Interviewer: The target is AF_0022, an uncharacterized protein from Archaeoglobus fulgidus, with this sequence: MKVKVTLSAVQFRSLVDYESRSFHLDLGEGSTLGDAVRAVEEMLSAEIEPLLERGNVRIMMNNSLVDYQKEKNRVLNDGDALIFITPISGG

The starting design is a 91-residue minibinder: GVGFKFTLTNIDGFNVKAEILELTKKILELLIDVEGIKFKATATREPDKPGNSIPKFDFKIVPLDKKAKVSERTMDTVSDVLLEFIASLSN

In silico complex, binder last:
């Protein structure tokens, strides 16, 4: 199945250029949100899960802002869209 | 806060300013200025379904000057800013 990923978070700017920030993952059927995160980690050779656990990065899945800790075992569907976002730091 | 103004770090080499025009439980509306081109960006929270409190949003971005030529990169910048505010306010 295919899942679209967009790397909007500032933490990824040193890892990908603008033209490469959106791409599709090829995942096995029954893959979870956590499996998708791991696949992005492997692609970029970067640790992403700690950023999600600390809240430095958030995920929007199909226009829904997910709680990664609660939703990481959620099974994905073909055509799902994931956007990795950096919250604006409050003063 | 309505009327709060933010100057953001250069996103992809752009000067970006944002002002909150409206902020309620249902609506976030921003004025976003990217290199002098102004946009109204709105995120409307869809009603929660019973037993489901995951925030889901409808997004709308329009240039204030409908005749302005707006690059895809500029639109992506505006979208990223709107998402960054959403990620910050949905704690």
């Amino acid at each position: 199945m295919k899942v679209k990923v967009t790397l909007s978070a500032v933490q990824f700017r040193s890892l990908v250029d603008y033209e490469s920030r959106s791409f599709h993952l090829d995942l096995g059927e029954g893959s979870t949100l956590g499996d998708a995160v791991r696949a992005v980690e492997e692609m970029l050779s970067a640790e992403i899960e700690p950023l999600l656990e600390r809240g430095n990065v958030r995920i929007m899945m199909n226009n829904s802002l997910v709680d990664y800790q609660k939703e990481k075992n959620r099974v994905l569907n073909d055509g799902d869209a994931l956007i990795f976002i950096t919250p604006i730091s409050g003063g | 806060g309505v009327g709060f103004k933010f100057t953001l770090t250069n996103i992809d080499g752009f000067n970006v300013k944002a002002e909150i025009l409206e902020l309620t439980k249902k609506i976030l509306e921003l004025l976003i200025d990217v290199e002098g081109i102004k946009f109204k960006a709105t995120a409307t929270r869809e009603p929660d379904k019973p037993g489901n409190s995951i925030p889901k949003f409808d997004f709308k971005i329009v240039p204030l000057d409908k005749k302005a030529k707006v690059s895809e990169r500029t639109m992506d910048t505006v979208s990223d800013v709107l998402l960054e505010f959403i990620a910050s306010l949905s704690n």

Where does it sit?

Designer: Its helix lies across target Met60, Ile83 and Ile85, reaching a polar patch around Tyr18 and Arg21 at one end and the target's tail around Ile88 at the other. A binder strand and adjoining loop pair with the backbone of target Asn63 and Leu65. All structures and binding outcomes here are computed predictions, not measurements.

Interviewer: How does leucine 89 to tyrosine, at the end of the binder's helix, affect the bound state?

Designer: It is predicted to stabilise it, so this candidate becomes the reference, the best design so far and the base for further edits. Neither side chain keeps steady contact with the target. Neighbouring binder Ser90 gains a backbone hydrogen bond to target Arg58, so the benefit may be indirect.

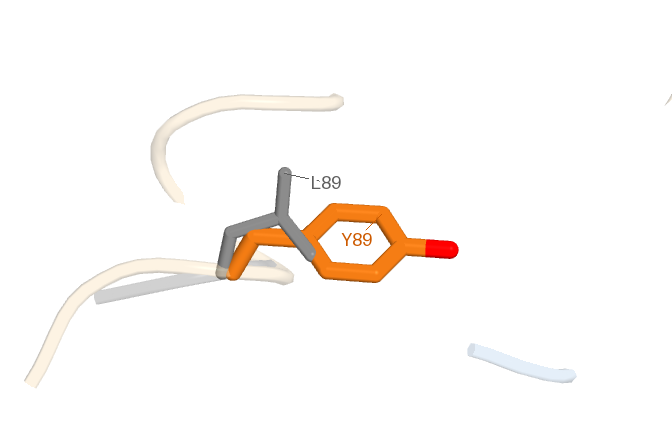
Leucine 89 to tyrosine, old side chain gray and new orange, with no target residue (blue in close-ups) near enough to draw. Each close-up shows one of several predicted models, with close polar atoms joined by dashes; the text goes by what most predictions agree on, which may be fewer bonds.

Interviewer: Does alanine 87 to glutamate, in the helix, gain or lose affinity against the reference?

Designer: It loses predicted affinity and is dropped. Alanine rests against target Ile85 and Pro87, its backbone bonding to Arg58. Glutamate forms a salt bridge with Arg58 and reaches Leu65, but gives up that backbone bond and Ile85. A charge probably fits poorly in this largely hydrophobic spot.

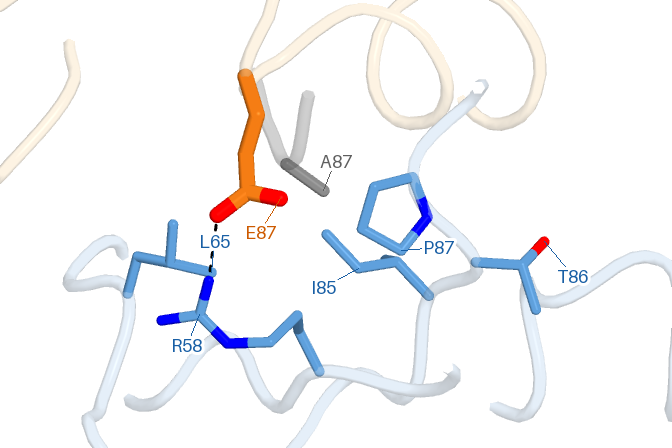
Alanine 87 to glutamate, with target Arg58, Leu65, Ile85 and Pro87.

Interviewer: Does binding survive two helix edits, arginine 73 to tryptophan and aspartate 76 to phenylalanine?

Designer: No, predicted binding weakens greatly, and the reference stays. Both original residues lie against target Tyr18, and Asp76 also hydrogen-bonds to it and pairs with target Arg21. The candidate cannot be placed reliably on the target. Losing those polar links is a plausible cause, though neither edit is isolated.

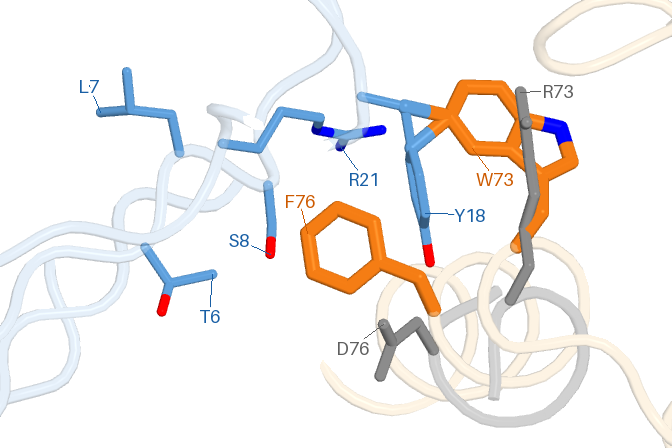
Arginine 73 to tryptophan and aspartate 76 to phenylalanine, with target Ser8, Tyr18 and Arg21.

Interviewer: Tell me what aspartate 80 to asparagine, with alanine 87 to methionine, does to affinity.

Designer: It lowers predicted affinity sharply, so neither is kept. Mid-helix, Asp80 bonds to target Ser8 and pairs with Arg13 and Arg21, while binder Ala87 fits against target Ile85 and Pro87. The edits remove a charge and add bulk, but without a trustworthy bound structure the blame is hard to assign.

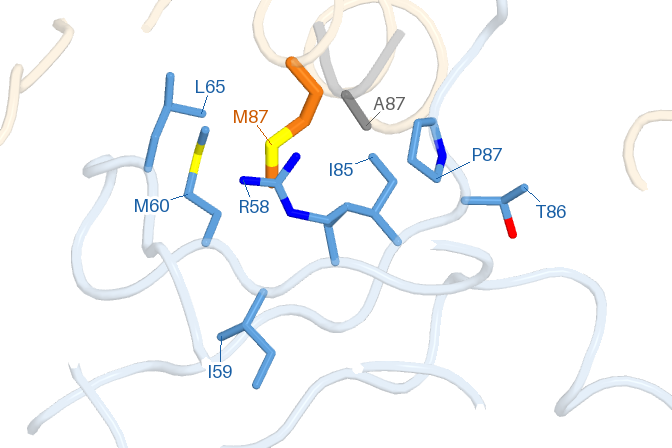
Alanine 87 to methionine, with target Arg58, Met60, Ile85 and Pro87.

Interviewer: How would you characterise the impact of lysine 56 to tyrosine plus aspartate 80 to glutamate?

Designer: The modelled bound state is strongly destabilised, and both are discarded. In the binder's loop, tyrosine touches target Asn63 and Ser64 as lysine does. Glu80 keeps the bond to target Ser8 but loses the salt bridges to Arg13 and Arg21. Side-chain length may matter as well as charge, although the tyrosine could contribute.

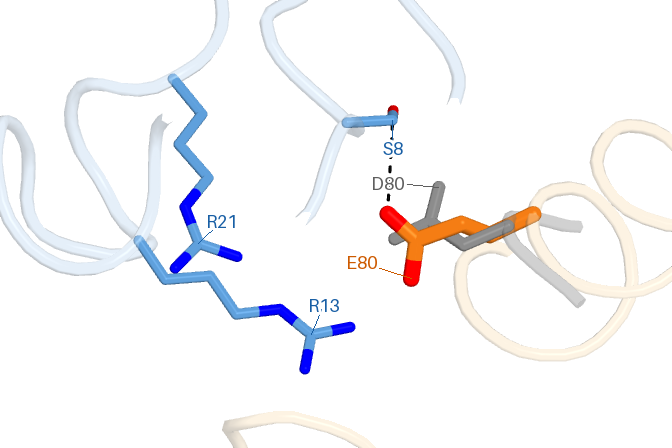
Aspartate 80 to glutamate, with target Ser8, Arg13 and Arg21.

Interviewer: Does phenylalanine 57 to leucine, on the pairing strand, gain or lose affinity?

Designer: Neither; predicted affinity is about the same, and the reference stands. Leucine loses the ring's contact with target Met60 but retains the backbone bonding to Asn63, which needs no aromatic side chain.

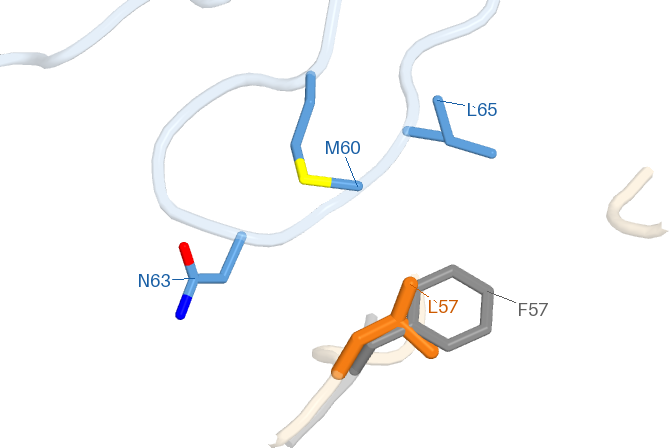
Phenylalanine 57 to leucine, with target Met60, Asn63 and Leu65.

Interviewer: Does binding survive the loop edits aspartate 12 to alanine and lysine 56 to glutamate intact?

Designer: No, it is predicted to weaken, so both are dropped. Alanine loses the salt bridge to target Arg13 and only grazes Tyr18. Glutamate scarcely reaches target Asn63 and Ser64, where lysine makes steady contact. Either loss could be responsible.

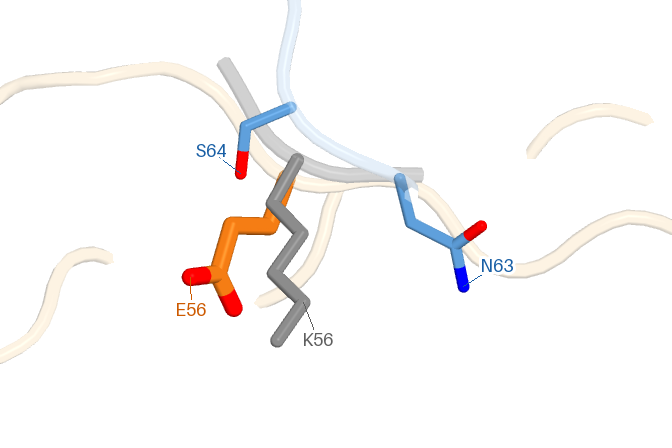
Lysine 56 to glutamate, with target Asn63 and Ser64.

Interviewer: What does aspartate 80 to histidine do to affinity on its own?

Designer: It lowers predicted affinity, and aspartate stays. Histidine still bonds to target Ser8, but the salt bridges to Arg13 and Arg21 disappear. The likely preference is for a short acid beside those arginines, which also fits the asparagine and glutamate candidates.

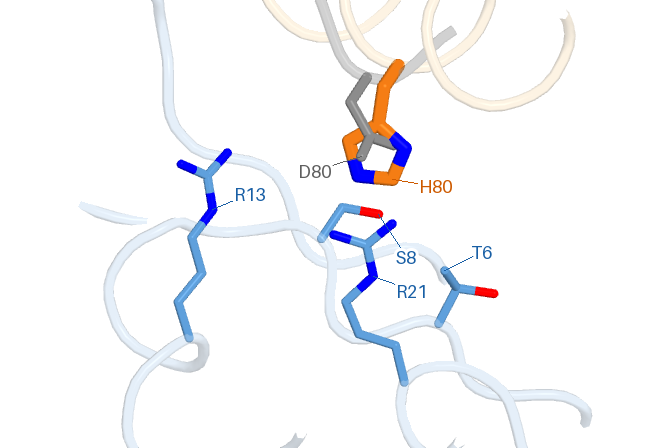
Aspartate 80 to histidine, with target Ser8, Arg13 and Arg21.

Interviewer: How do glutamate 84 to methionine and serine 88 to glycine, late in the helix, affect the bound state?

Designer: They stabilise it in the prediction, and both enter the reference. Glutamate touches target Ile88; methionine adds Thr86 and a backbone hydrogen bond with Ile88. Glycine gives up serine's bond to that target residue, while binder Phe4 and Phe6 gain contact with the tail's glycines. A less polar surface may suit the tail, but the edits come together.

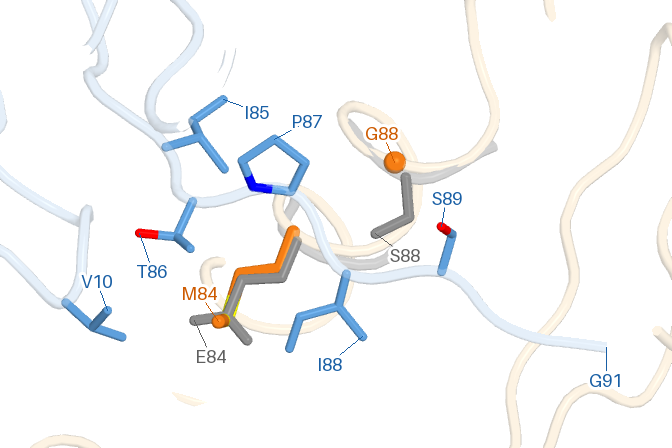
Glutamate 84 to methionine and serine 88 to glycine, with target Thr86, Pro87, Ile88 and Ser89.

Interviewer: Is affinity gained or lost with glutamate 72 to isoleucine and arginine 73 to tyrosine, early in the helix?

Designer: Computed affinity is roughly conserved, and neither is adopted. Glu72 only brushes target Tyr18, and isoleucine has no lasting contact. Tyrosine leans on Tyr18 as arginine does, suggesting that either flat group serves.

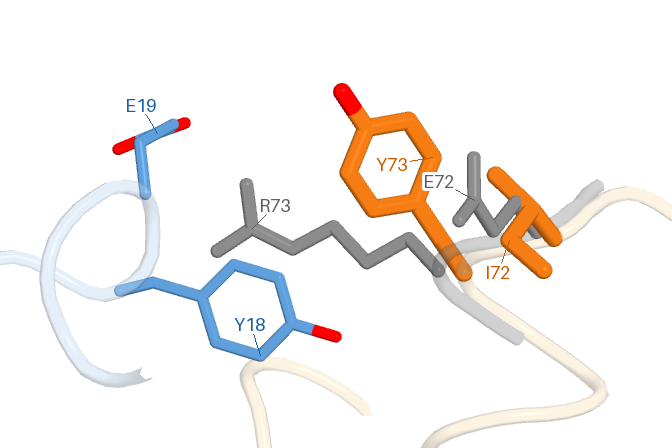
Glutamate 72 to isoleucine and arginine 73 to tyrosine, with target Tyr18 and Glu19.

Interviewer: Does binding survive serine 90 to methionine, just past the helix?

Designer: Yes, essentially intact as modelled, though the reference keeps serine. The backbone bond to target Arg58 goes, and methionine finds no steady partner. Binder Tyr89 gains contact with target Ile88, which may compensate.

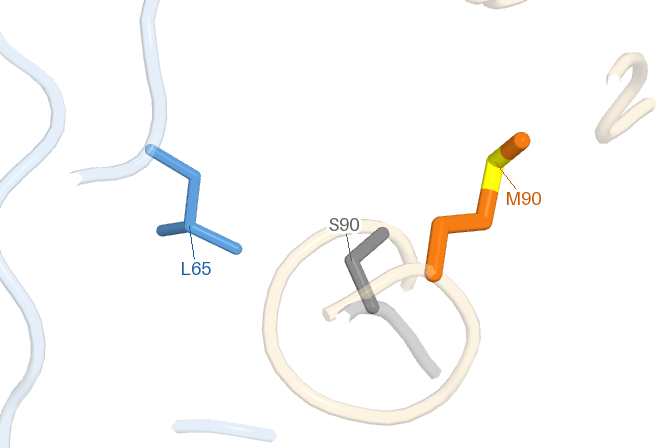
Serine 90 to methionine, with target Leu65.

Interviewer: Tell me what phenylalanine 4 to glutamate and isoleucine 54 to aspartate do to affinity.

Designer: They raise predicted affinity and are carried forward. On the first strand, Glu4 largely gives up the ring's contact with target Gly90 and Gly91. In the loop, Ile54 hardly meets the target, whereas aspartate touches its Val66 and forms a salt bridge with Arg74, despite the like charge of nearby Glu71. That bridge may explain the gain, but neither edit is tested alone.

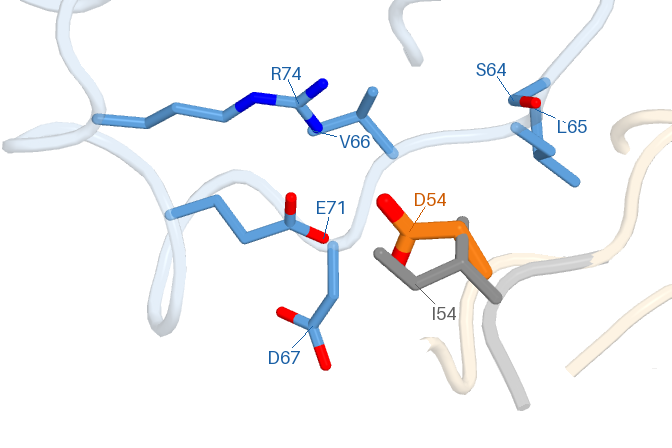
Isoleucine 54 to aspartate, with target Val66, Glu71 and Arg74.

Interviewer: What is the impact of aspartate 12 to asparagine on the bound state?

Designer: The modelled complex is stabilised, making this the reference. By now Asp12 only skims target Arg13 and Arg21. Asparagine settles against target Tyr18 and hydrogen-bonds to Arg21, and binder Thr9 and Asn10 gain contacts with Arg13. A neutral amide may seat this loop better, even though binder Asp76 loses its salt bridge to Arg21.

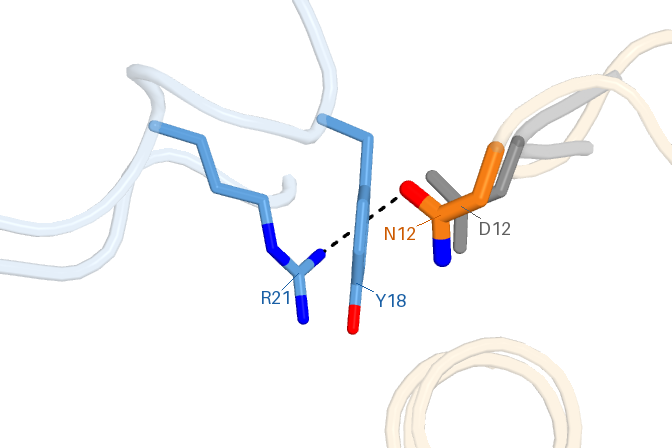
Aspartate 12 to asparagine, with target Tyr18 and Arg21.

Interviewer: On this reference, does phenylalanine 57 to leucine gain or lose affinity?

Designer: It loses predicted affinity, so phenylalanine stays. Backbone pairing with target Asn63 persists, but binder Pro55 loses its bond to target Leu65, and binder Asp54 its bridge to target Arg74. The Pro55 bond also goes in the earlier, neutral leucine candidate, so the difference may be that there is now a salt bridge to disturb.

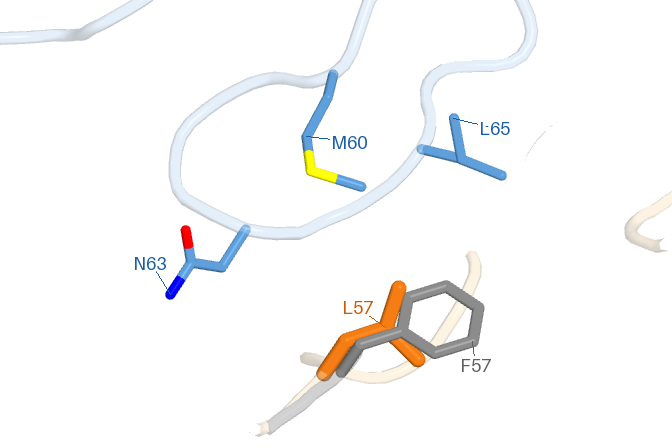
Phenylalanine 57 to leucine, with target Met60, Asn63 and Leu65.

Interviewer: Does binding survive phenylalanine 6 to tyrosine, on the first strand?

Designer: Yes, predicted binding is about level, and the reference is unchanged. Phenylalanine lies along target Ile88, Ser89 and Gly90. Tyrosine keeps Ile88 and hydrogen-bonds to the Gly90 backbone, apparently an even trade.

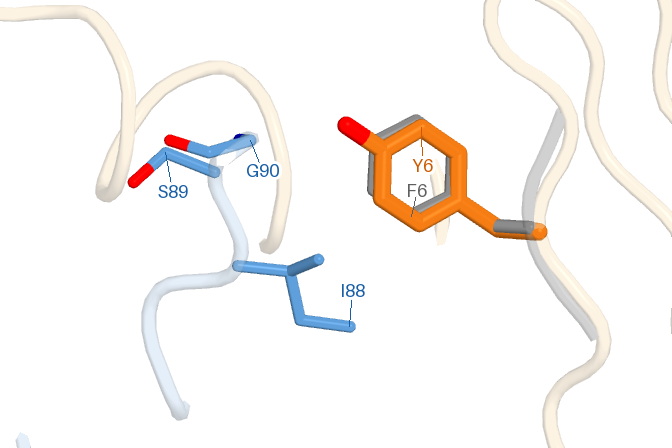
Phenylalanine 6 to tyrosine, with target Ile88, Ser89 and Gly90.

Interviewer: What does leucine 8 to glutamate, on the same strand, do to affinity?

Designer: It lowers computed affinity and is dropped. Leucine touches target Ile88, while glutamate pairs with Arg13 instead, and binder Thr9 loses its backbone bond to that arginine. The salt bridge seems not to repay the lost hydrophobic cover.

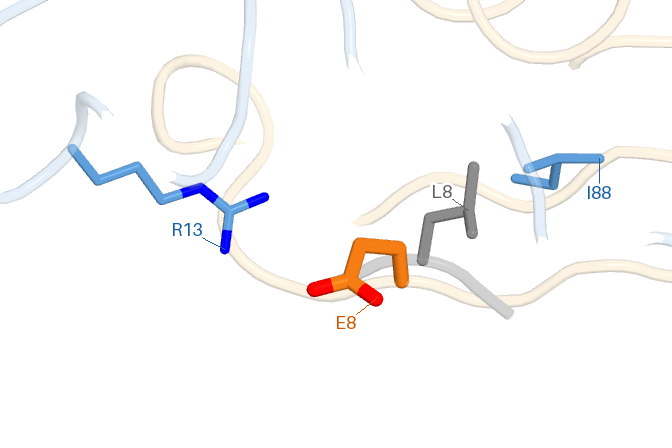
Leucine 8 to glutamate, with target Arg13 and Ile88.

Interviewer: How do valine 2 to lysine and glycine 88 to serine affect the bound state?

Designer: It is essentially unaltered in the prediction, so neither is kept. Binder position 2, in a loop, has no steady contact either way. Serine rests on target Pro87 and Ile88 and bonds to Ser89, which glycine merely grazes, but binder Phe6 and Met84 lose some tail contacts. This hints that methionine matters more than glycine in their earlier joint gain.

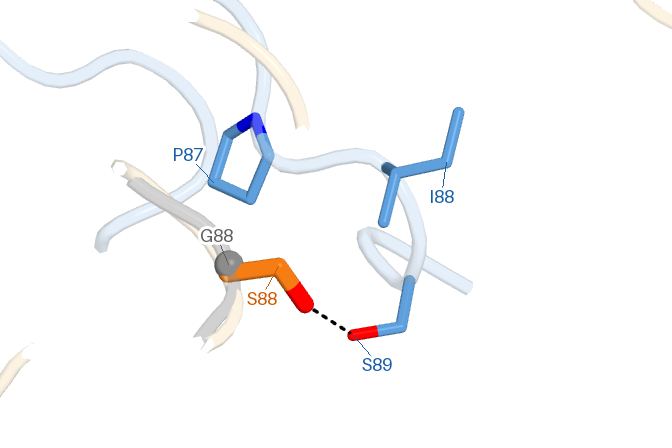
Glycine 88 to serine, with target Pro87, Ile88 and Ser89.

Interviewer: Does threonine 9 to aspartate, with alanine 87 to valine, gain or lose affinity?

Designer: Neither; expected affinity is about conserved, and the reference holds. Strand position 9 bonds to target Arg13 through its backbone with either side chain. Valine adds target Met60 and Leu65 to alanine's contacts but loses the backbone bond to Arg58, changes that may cancel.

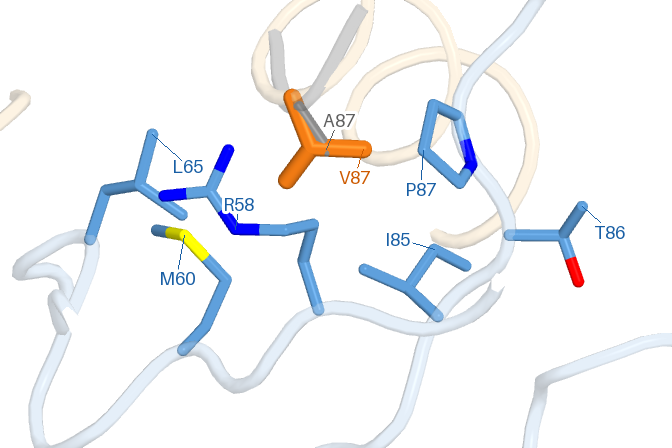
Alanine 87 to valine, with target Arg58, Met60, Leu65, Ile85 and Pro87.

Interviewer: Which candidate is best overall?

Designer: The one that adds aspartate 12 to asparagine, with this sequence: GVGEKFTLTNINGFNVKAEILELTKKILELLIDVEGIKFKATATREPDKPGNSDPKFDFKIVPLDKKAKVSERTMDTVSDVLLMFIAGYSN

It also carries Glu4, Asp54, Met84, Gly88 and Tyr89. Its predicted binding is far better than the start's, and its interface is modelled with confidence.

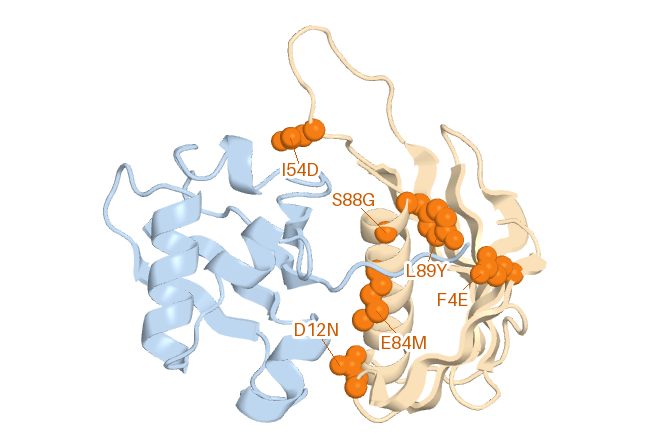
The whole final complex, target pale blue and binder pale orange, with side chains that differ from the start as orange spheres.

Interviewer: What does this target want from a binder?

Designer: At the polar patch, the predictions favor a short acid at binder position 80, facing target Ser8 and Arg21, with hydrogen-bonding Asn12 and Asp76 around target Tyr18. Over target Ile85, they favor hydrophobic Leu83 and a small nonpolar residue at 87. Binder Phe6, Leu8, Met84 and Phe85 give target Ile88 a hydrophobic surround, with tyrosine preferred to leucine at binder position 89. Binder Pro55 and Phe57 pair with the target's backbone, beside an Asp54 that reaches target Arg74.

The predictions argue against replacing binder Asp80, putting large aromatics at 73 and 76 together, or shrinking Phe57 to leucine once Asp54 is present. They also disfavor glutamate at 8 or 87, where a new salt bridge displaces a hydrophobic contact and modelled binding falls.